# Minibinder swaps against a Cannabaceae RNase H type-1 domain-containing protein

Target sequence: MPSDHGKFKLNIDAASFAEICCFGIAIIHDHIGRVVFTGCVKILGLFDPLTVELLAIREGLVLVSNFGLQIQILESDSSNAVSLVNYATDGLTAMDLITEDIKCIMSIKVWYMQLHSQKWK

Starting binder, 86 residues: MKKEFKSLEEMKDFLEKKTEDDNMALDQLVIRPVEENGKLVYHVDLSMPKEDGKPQNKVLRKVLKKFIKGHEELEEEVEEEEEEEQ

In silico complex, binder last:
Amino acid sequence: MPSDHGKFKLNIDAASFAEICCFGIAIIHDHIGRVVFTGCVKILGLFDPLTVELLAIREGLVLVSNFGLQIQILESDSSNAVSLVNYATDGLTAMDLITEDIKCIMSIKVWYMQLHSQKWK
Amino acid sequence: MKKEFKSLEEMKDFLEKKTEDDNMALDQLVIRPVEENGKLVYHVDLSMPKEDGKPQNKVLRKVLKKFIKGHEELEEEVEEEEEEEQ
Repeated sequence: MPSDHGKFKLNIDAASFAEICCFGIAIIHDHIGRVVFTGCVKILGLFDPLTVELLAIREGLVLVSNFGLQIQILESDSSNAVSLVNYATDGLTAMDLITEDIKCIMSIKVWYMQLHSQKWK
Repeated sequence: MKKEFKSLEEMKDFLEKKTEDDNMALDQLVIRPVEENGKLVYHVDLSMPKEDGKPQNKVLRKVLKKFIKGHEELEEEVEEEEEEEQ
């Protein structure tokens, strides 16, 4: 078997705490499903749910990138976020700027993004 | 702050003590099991504002619980679970 460093799967989620802030939560599994990374990063501000999901993805990717991991698959359980990242064009909405940041980071660190299976966990 | 633990239990004890510190604020937390010489070493990276007075200990506790469950449940699933593992 060759090295498995290029087969990591990143799952991103958002969590709210105490109505004050949200955190992006990032979990990475290797090719046999073992957890090799768990982290969170604070998201400052008040945002609608889709924007929070997008910010969680962006900040989670930044967090993971600081540790030099190459991600093959990025997964989110937000179908709207996945759709924006995969299919959005150069729009001017507030979410389009966040989506462009995500695409930029992914072009360096991630091969593709997909919707998370509900049978996860 | 960066810490390394050679056992899961030592890492759990450290983080649980941190969740009881009312003066700790959290910007980010990362837990990484890394294999070194055939054994797992648990790397923990905590990033906190130094004197911020708004602790978020429930976030630390939740992230720790997610790590422990994910780390242990996967191994149980391989064993054809139904055996409890706490």

The site on the target included an exposed strand running from Phe37 to Lys42, neighbouring strands bearing Asp13, Phe17, Phe23 and Ile25, and the helical residues Leu63 and Phe67. The starting binder paired its second strand with the target's, backbone to backbone, and laid its second helix across the sheet. All structures and outcomes here are model predictions, unverified by experiment.

Each mutant was compared with the parent sequence, the best design up to that point. Swaps were carried forward only where a mutant is said to have become the parent.

## 1. D27L/L29M/R32L

In the binder's strand, Asp27 and Leu29 made backbone hydrogen bonds with target Lys42 and Cys40, and Asp27 also formed a salt bridge with that lysine. Arg32 lay against target Phe37 and Phe67. The predicted effect was strongly negative. No reliable binding mode emerged, leaving the cause unclear, although stripping charges from an exposed strand may have contributed.

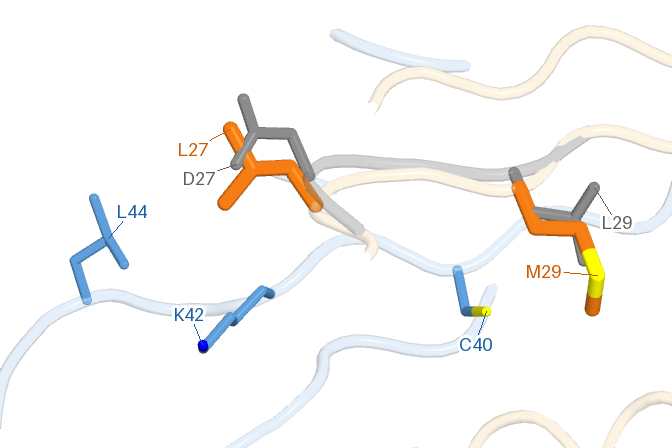
D27L and L29M near target Cys40, Lys42 and Leu44, with old side chains in gray, new ones in orange and target residues in blue. Only one of the repeated predictions is pictured each time, with dashes for its possible hydrogen bonds; only those that persist from model to model count as bonds in the text.

## 2. D27E/P33I/V63M

Binder Asp27 paired with target Lys42, Pro33 touched target Val36, and helical Val63 rested on target Cys40. Predicted affinity decreased sharply, and the model could not place the binder with confidence. Glutamate preserved the negative charge at position 27, so keeping that charge was not enough.

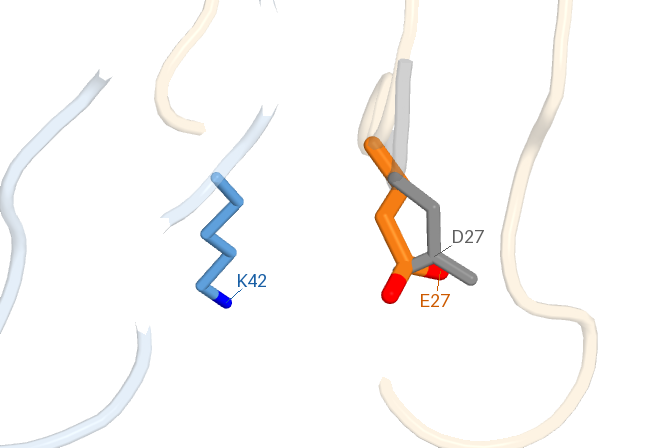
D27E beside target Lys42.

## 3. L29W/K62A

Binder Leu29 bonded through its backbone to target Cys40, while helical Lys62 leaned on target Phe17. The pair was predicted to be harmful. Trp29 kept the bond and added packing against target Phe23 and Cys40, but Ala62 lost steady contact. The large indole may have crowded the interface, or the lysine may have been missed.

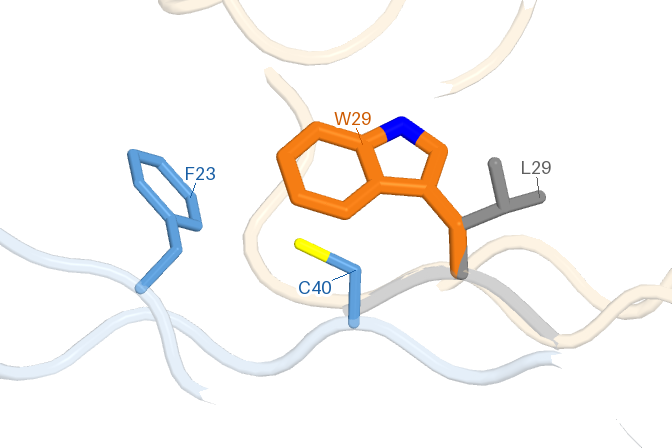
L29W with target Phe23 and Cys40.

## 4. I31F/F67Q/G70W

Binder Ile31 paired with the backbone of target Thr38. In the helix, binder Phe67 covered target Val35 and Thr38, and Gly70 grazed that valine. This mutant was computed to be unfavorable. Phe31 preserved the pairing and Trp70 reached target Ile27, but Gln67 touched only Thr38. Placing a polar amide over a largely nonpolar patch plausibly cost more than the added rings returned.

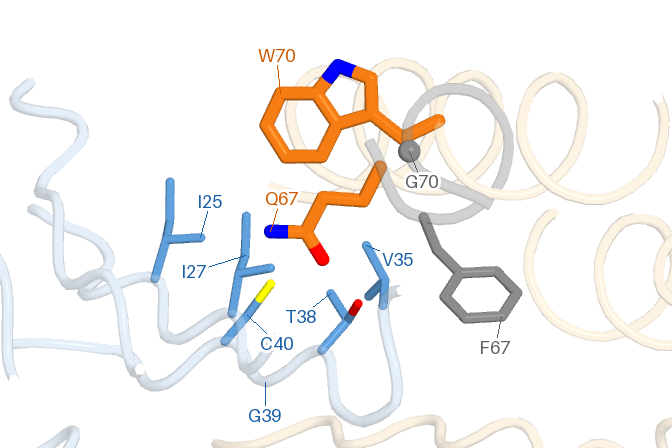
F67Q and G70W over target Ile25, Ile27, Val35 and Thr38 to Cys40.

## 5. Q56D/L60I

Gln56, in a binder loop, touched target Phe23, while Leu60 in the following helix had no lasting contact. Predicted affinity increased, and this mutant became the parent sequence. Asp56 let go of Phe23 and Ile60 took over. Binder Val59 gained target Ala15 and Cys21, and Val63 gained target Ile25, though Lys62 left target Phe17. The helix seemed to settle better against the nonpolar sheet, but neither swap was tested alone.

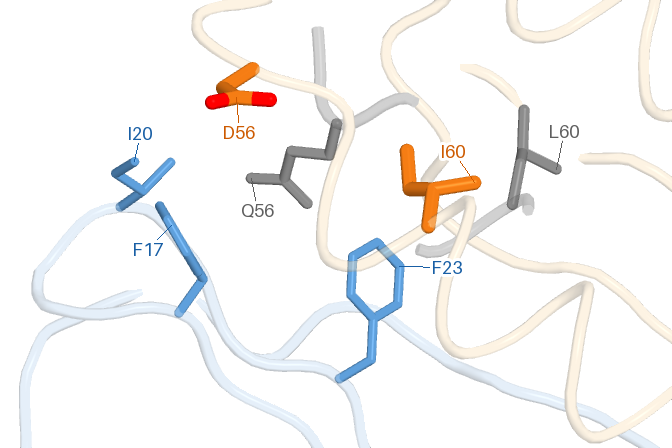
Q56D and L60I near target Phe17, Ile20 and Phe23, with the old binder laid onto the new pose.

## 6. V30Y/K58I

Binder Val30 nestled among target Phe37, Leu63 and Phe67, and Lys58 touched target Phe17. The swaps were predicted to be tolerated, with no clear gain. Tyr30 kept both phenylalanines but lost Leu63, and Ile58 stayed on Phe17. The binder shifted, picking up a backbone bond from Leu26 to target Lys42 while Ile60 left target Phe23, so gains and losses may have cancelled.

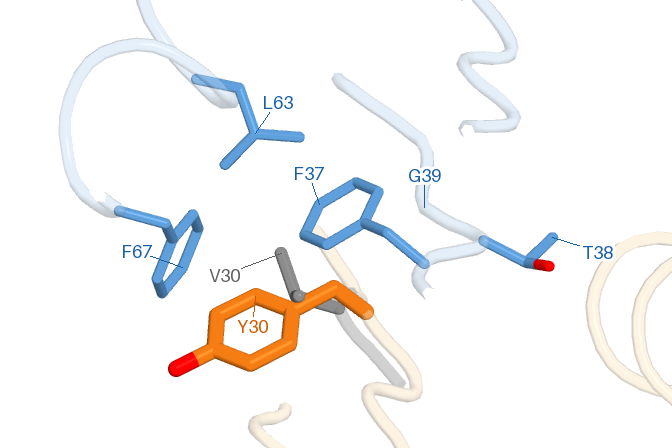
V30Y among target Phe37, Thr38, Gly39, Leu63 and Phe67.

## 7. F67I/E81K

In this parent, binder Phe67 spanned target Ile25, Ile27 and Thr38 to Cys40, and Glu81 formed a salt bridge with target Arg34. The combination was predicted to be severely damaging. Ile67 retained only Thr38 and Cys40, and Lys81 merely brushed target Ile32. Reduced coverage and a charge reversal near the arginine could both have mattered, and a new salt bridge from binder Lys66 to target Asp13 did not compensate.

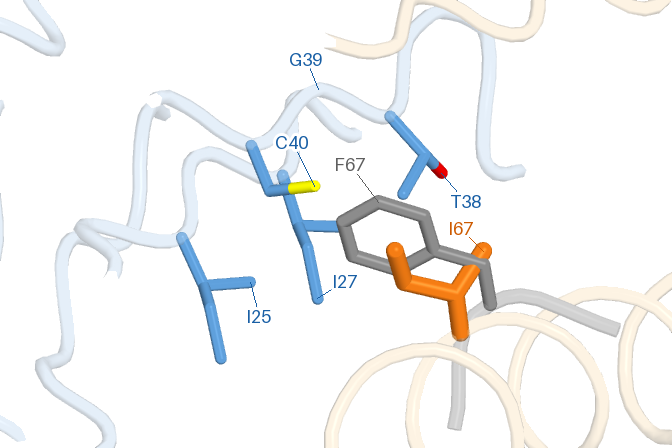
F67I facing target Ile25, Ile27 and Thr38 to Cys40.

## 8. R32Y/L74N

Binder Arg32 lay on target Phe37 and Phe67, and Leu74 touched target Arg34. Predicted affinity was essentially unchanged. Tyr32 kept the same partners, suggesting that a ring could stand in for arginine's long, flat-ended side chain. Asn74 made no persistent contact, hinting that the leucine had contributed little.

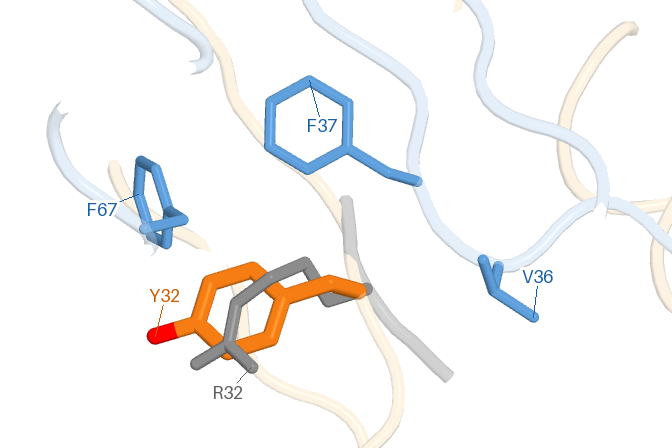
R32Y beside target Val36, Phe37 and Phe67.

## 9. D27L/V30L/K66Q

Binder Asp27 paired with the backbone of target Lys42, and Val30 sat among target Phe37, Leu63 and Phe67. Lys66 touched target Trp120 and Lys121, hydrogen-bonding to the latter's backbone. The mutant was computed to be highly unfavorable. Leu27 and Leu30 preserved those strand contacts, but Gln66 only skimmed target Ile25 and Ile27, and binder Val59 and Ile60 lost packing. A loosened helix was one possible cause.

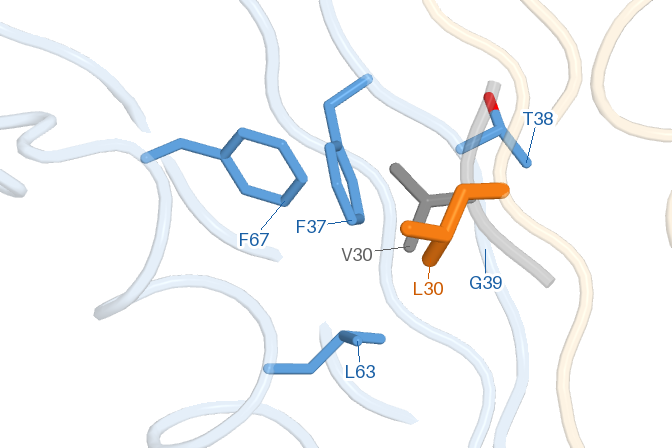
V30L among target Phe37, Thr38, Gly39, Leu63 and Phe67.

## 10. V59F/F67L/L74E

Along the binder's helix, Val59 touched target Ala15, Ser16, Phe17, Cys21 and Phe23. Binder Phe67 covered target Ile25, Ile27 and Thr38 to Cys40, and Leu74 met target Arg34. The predicted effect was positive, making this the new parent sequence.

Phe59 kept the valine's partners, probably filling their aromatic-lined patch more fully. Leu67 lay over target Thr38 to Cys40 and hydrogen-bonded through its backbone to Thr38, while Glu74 had no steady partner. Binder Lys66 gained a salt bridge to target Asp13 and packing on Ile25, and Asp56 reached target Phe17, although Ile60 left Phe23. The credit could not be divided among the swaps.

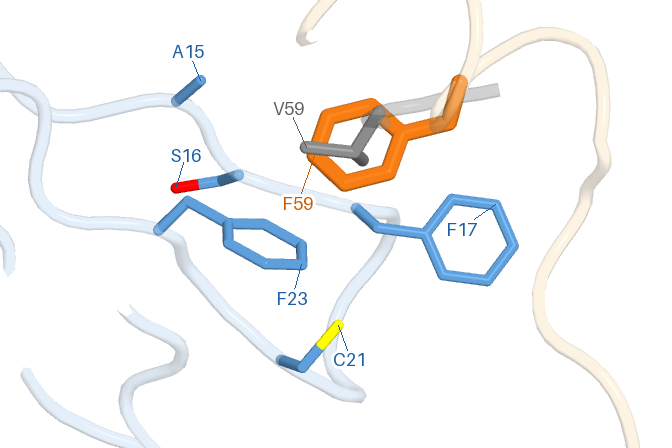
V59F against target Ala15, Ser16, Phe17, Cys21 and Phe23.

## 11. V30A/M48E/L67F

Binder Val30 contacted target Phe37, Leu63 and Phe67, Leu67 lay on target Thr38 to Cys40, and loop residue Met48 had no regular partner. Predicted affinity decreased steeply. Ala30 fell short of Leu63, and Glu48 stayed unengaged. The restored binder Phe67 touched target Val35 and Thr38 without the hydrogen bond, and the salt bridge to target Asp13 disappeared. Both strand and helix probably fitted less snugly.

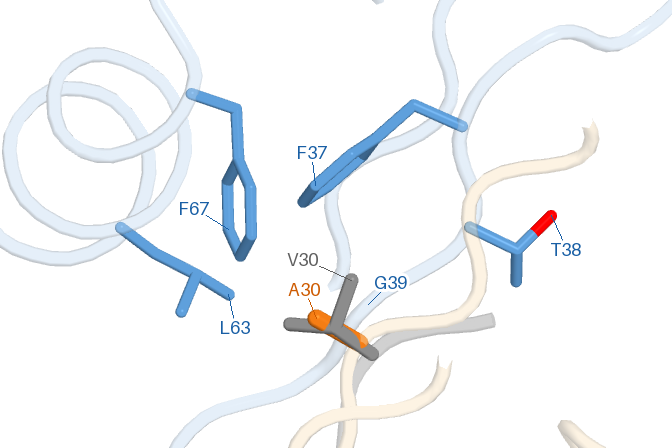
V30A near target Phe37, Thr38, Gly39, Leu63 and Phe67.

## 12. D22L/V30A/H43F

Binder Asp22, in a loop, and His43, in the third strand, had no stable target contacts, whereas Val30 met target Phe37, Leu63 and Phe67. These swaps were predicted to be very harmful. No dependable pose was found, so contacts could not explain the result. Shrinking Val30 may have hurt, as may altering the binder's own fold with added hydrophobic residues.

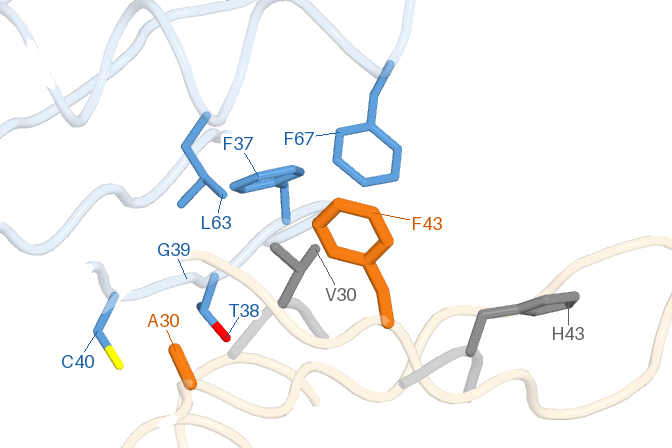
V30A and H43F with target Phe37 to Cys40, Leu63 and Phe67, the mutant laid onto the parent's pose.

## 13. F14Y/P55L/H71F

Binder Phe14, in the first helix, did not engage the target. Pro55 touched target Phe17, and His71 both rested on and hydrogen-bonded to target Thr38. The changes were predicted to be harmless but brought no clear benefit. Tyr14 remained uninvolved, Leu55 moved onto target Cys21 and Phe23, and Phe71 touched target Val35 and Thr38. Extra nonpolar contact may have offset the lost histidine bond.

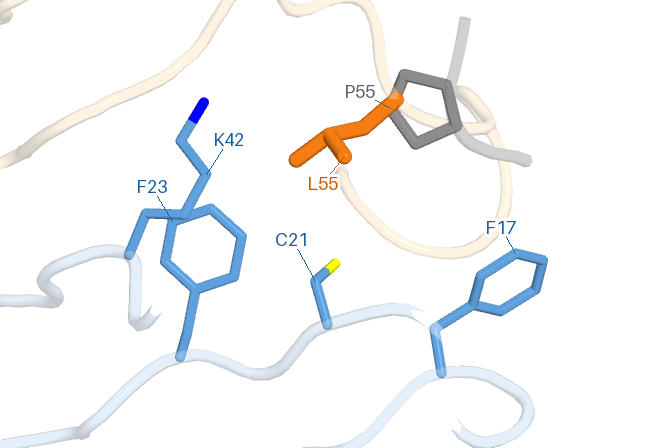
P55L near target Phe17, Cys21, Phe23 and Lys42.

## 14. V30A/E51G/L67F

Binder Val30 sat against target Phe37, Leu63 and Phe67, loop residue Glu51 formed a salt bridge with target Lys42, and Leu67 covered target Thr38 to Cys40. Here the predicted effect was negative. The binder shifted, Gly51 made no lasting contact, Ala30 lost Leu63, and binder Phe67 held only Thr38. The salt bridge to target Asp13 vanished, as in mutant 11, which pointed toward the shared V30A/L67F pair without separating its members.

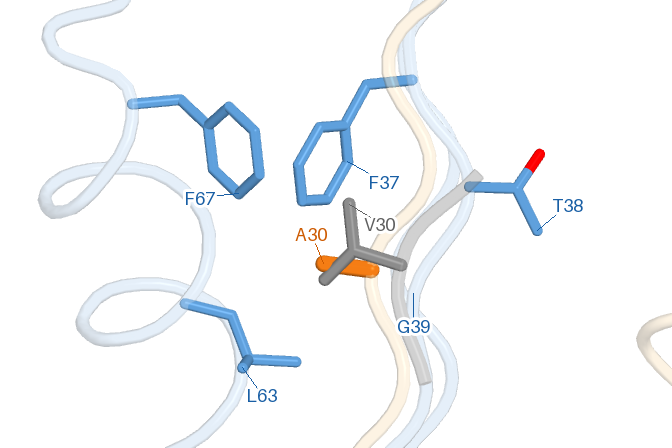
V30A beside target Phe37, Thr38, Gly39, Leu63 and Phe67.

## 15. F59V/I60L/L67K

Binder Phe59 occupied the patch around target Phe17 and Phe23, Ile60 had no steady contact, and Leu67 lay over target Thr38 to Cys40. This set was computed to be strongly unfavorable. Val59 lost target Ser16 and Cys21, Leu60 touched Cys40, and Lys67 met target Ile27 and Thr38. Binder Lys66 lost its salt bridge and His71 its hydrogen bond. A smaller residue at 59 and a charge on a nonpolar surface likely unseated the helix.

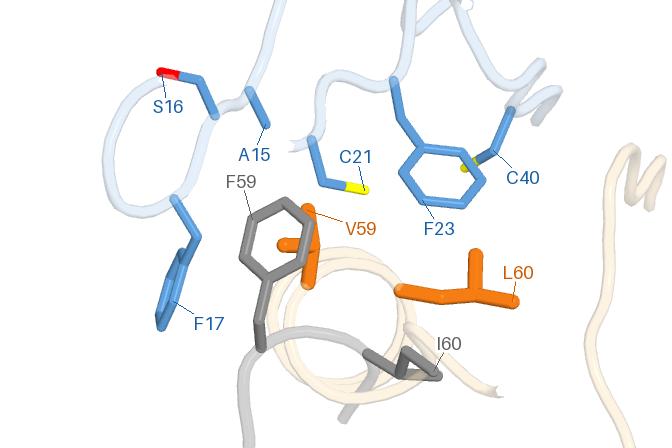
F59V and I60L with target Ala15 to Phe17, Cys21, Phe23 and Cys40.

## 16. E51Q/L67V

Binder Glu51 formed a salt bridge with target Lys42, and Leu67 covered target Thr38 to Cys40, bonding through its backbone to Thr38. Predicted affinity decreased. Neutral Gln51 hardly reached the lysine, while Val67 kept the packing but not the bond. Either loss could have been responsible, and β-branched valine also tends to suit helices less well than leucine.

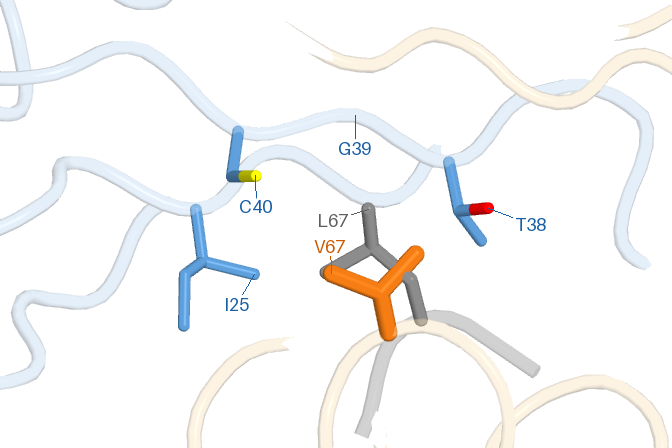
L67V over target Ile25 and Thr38 to Cys40.

## 17. R32H/D45K/F59Y

Binder Arg32 lay on target Phe37 and Phe67, Asp45 in the third strand grazed the latter, and Phe59 touched target Ala15 to Phe17, Cys21 and Phe23. The mutant was predicted to be damaging. His32 lost Phe37 but bonded to the backbone of target Val36, and Lys45 rested on target Phe67. Tyr59 retained only Phe17 and Cys21, suggesting that its hydroxyl fitted poorly in the nonpolar patch.

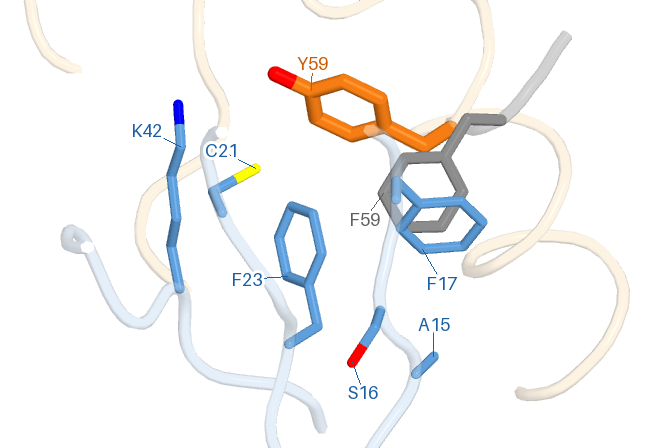
F59Y near target Ala15 to Phe17, Cys21, Phe23 and Lys42.

## The best design

Mutant 10 was the best overall, carrying Q56D/V59F/L60I/F67L/L74E. It was predicted to bind far better than the starting design, with a confidently modelled interface.

Its sequence: MKKEFKSLEEMKDFLEKKTEDDNMALDQLVIRPVEENGKLVYHVDLSMPKEDGKPDNKFIRKVLKKLIKGHEEEEEEVEEEEEEEQ

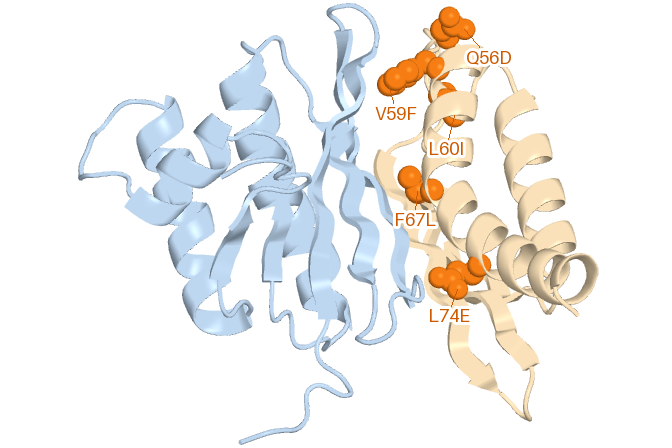
The whole complex, with the target in pale blue, the binder in pale orange and side chains that differ from the start as orange spheres.

## What the predictions favored against this target

The predictions favored a binder strand whose residues 27, 29 and 31 paired with the backbone of target Lys42, Cys40 and Thr38. Valine at binder position 30 suited the cluster of target Phe37, Leu63 and Phe67, with tyrosine tolerated. Arginine or tyrosine at 32 covered the same phenylalanines.

On the binder's helix, they favored phenylalanine at 59 against target Phe17 and Phe23, and leucine at 67 over target Thr38 to Cys40. Binder Lys66 and Glu51 supplied opposite charges for target Asp13 and Lys42, while positions 55, 71 and 74 appeared more forgiving.

Swaps to avoid, judging from mutants that always combined several changes, included alanine at binder position 30, valine or tyrosine in place of Phe59, and polar, charged or β-branched residues at 67. Every mutant that replaced binder Asp27, Leu29, Glu51 or Lys66 also had lower predicted affinity than its parent.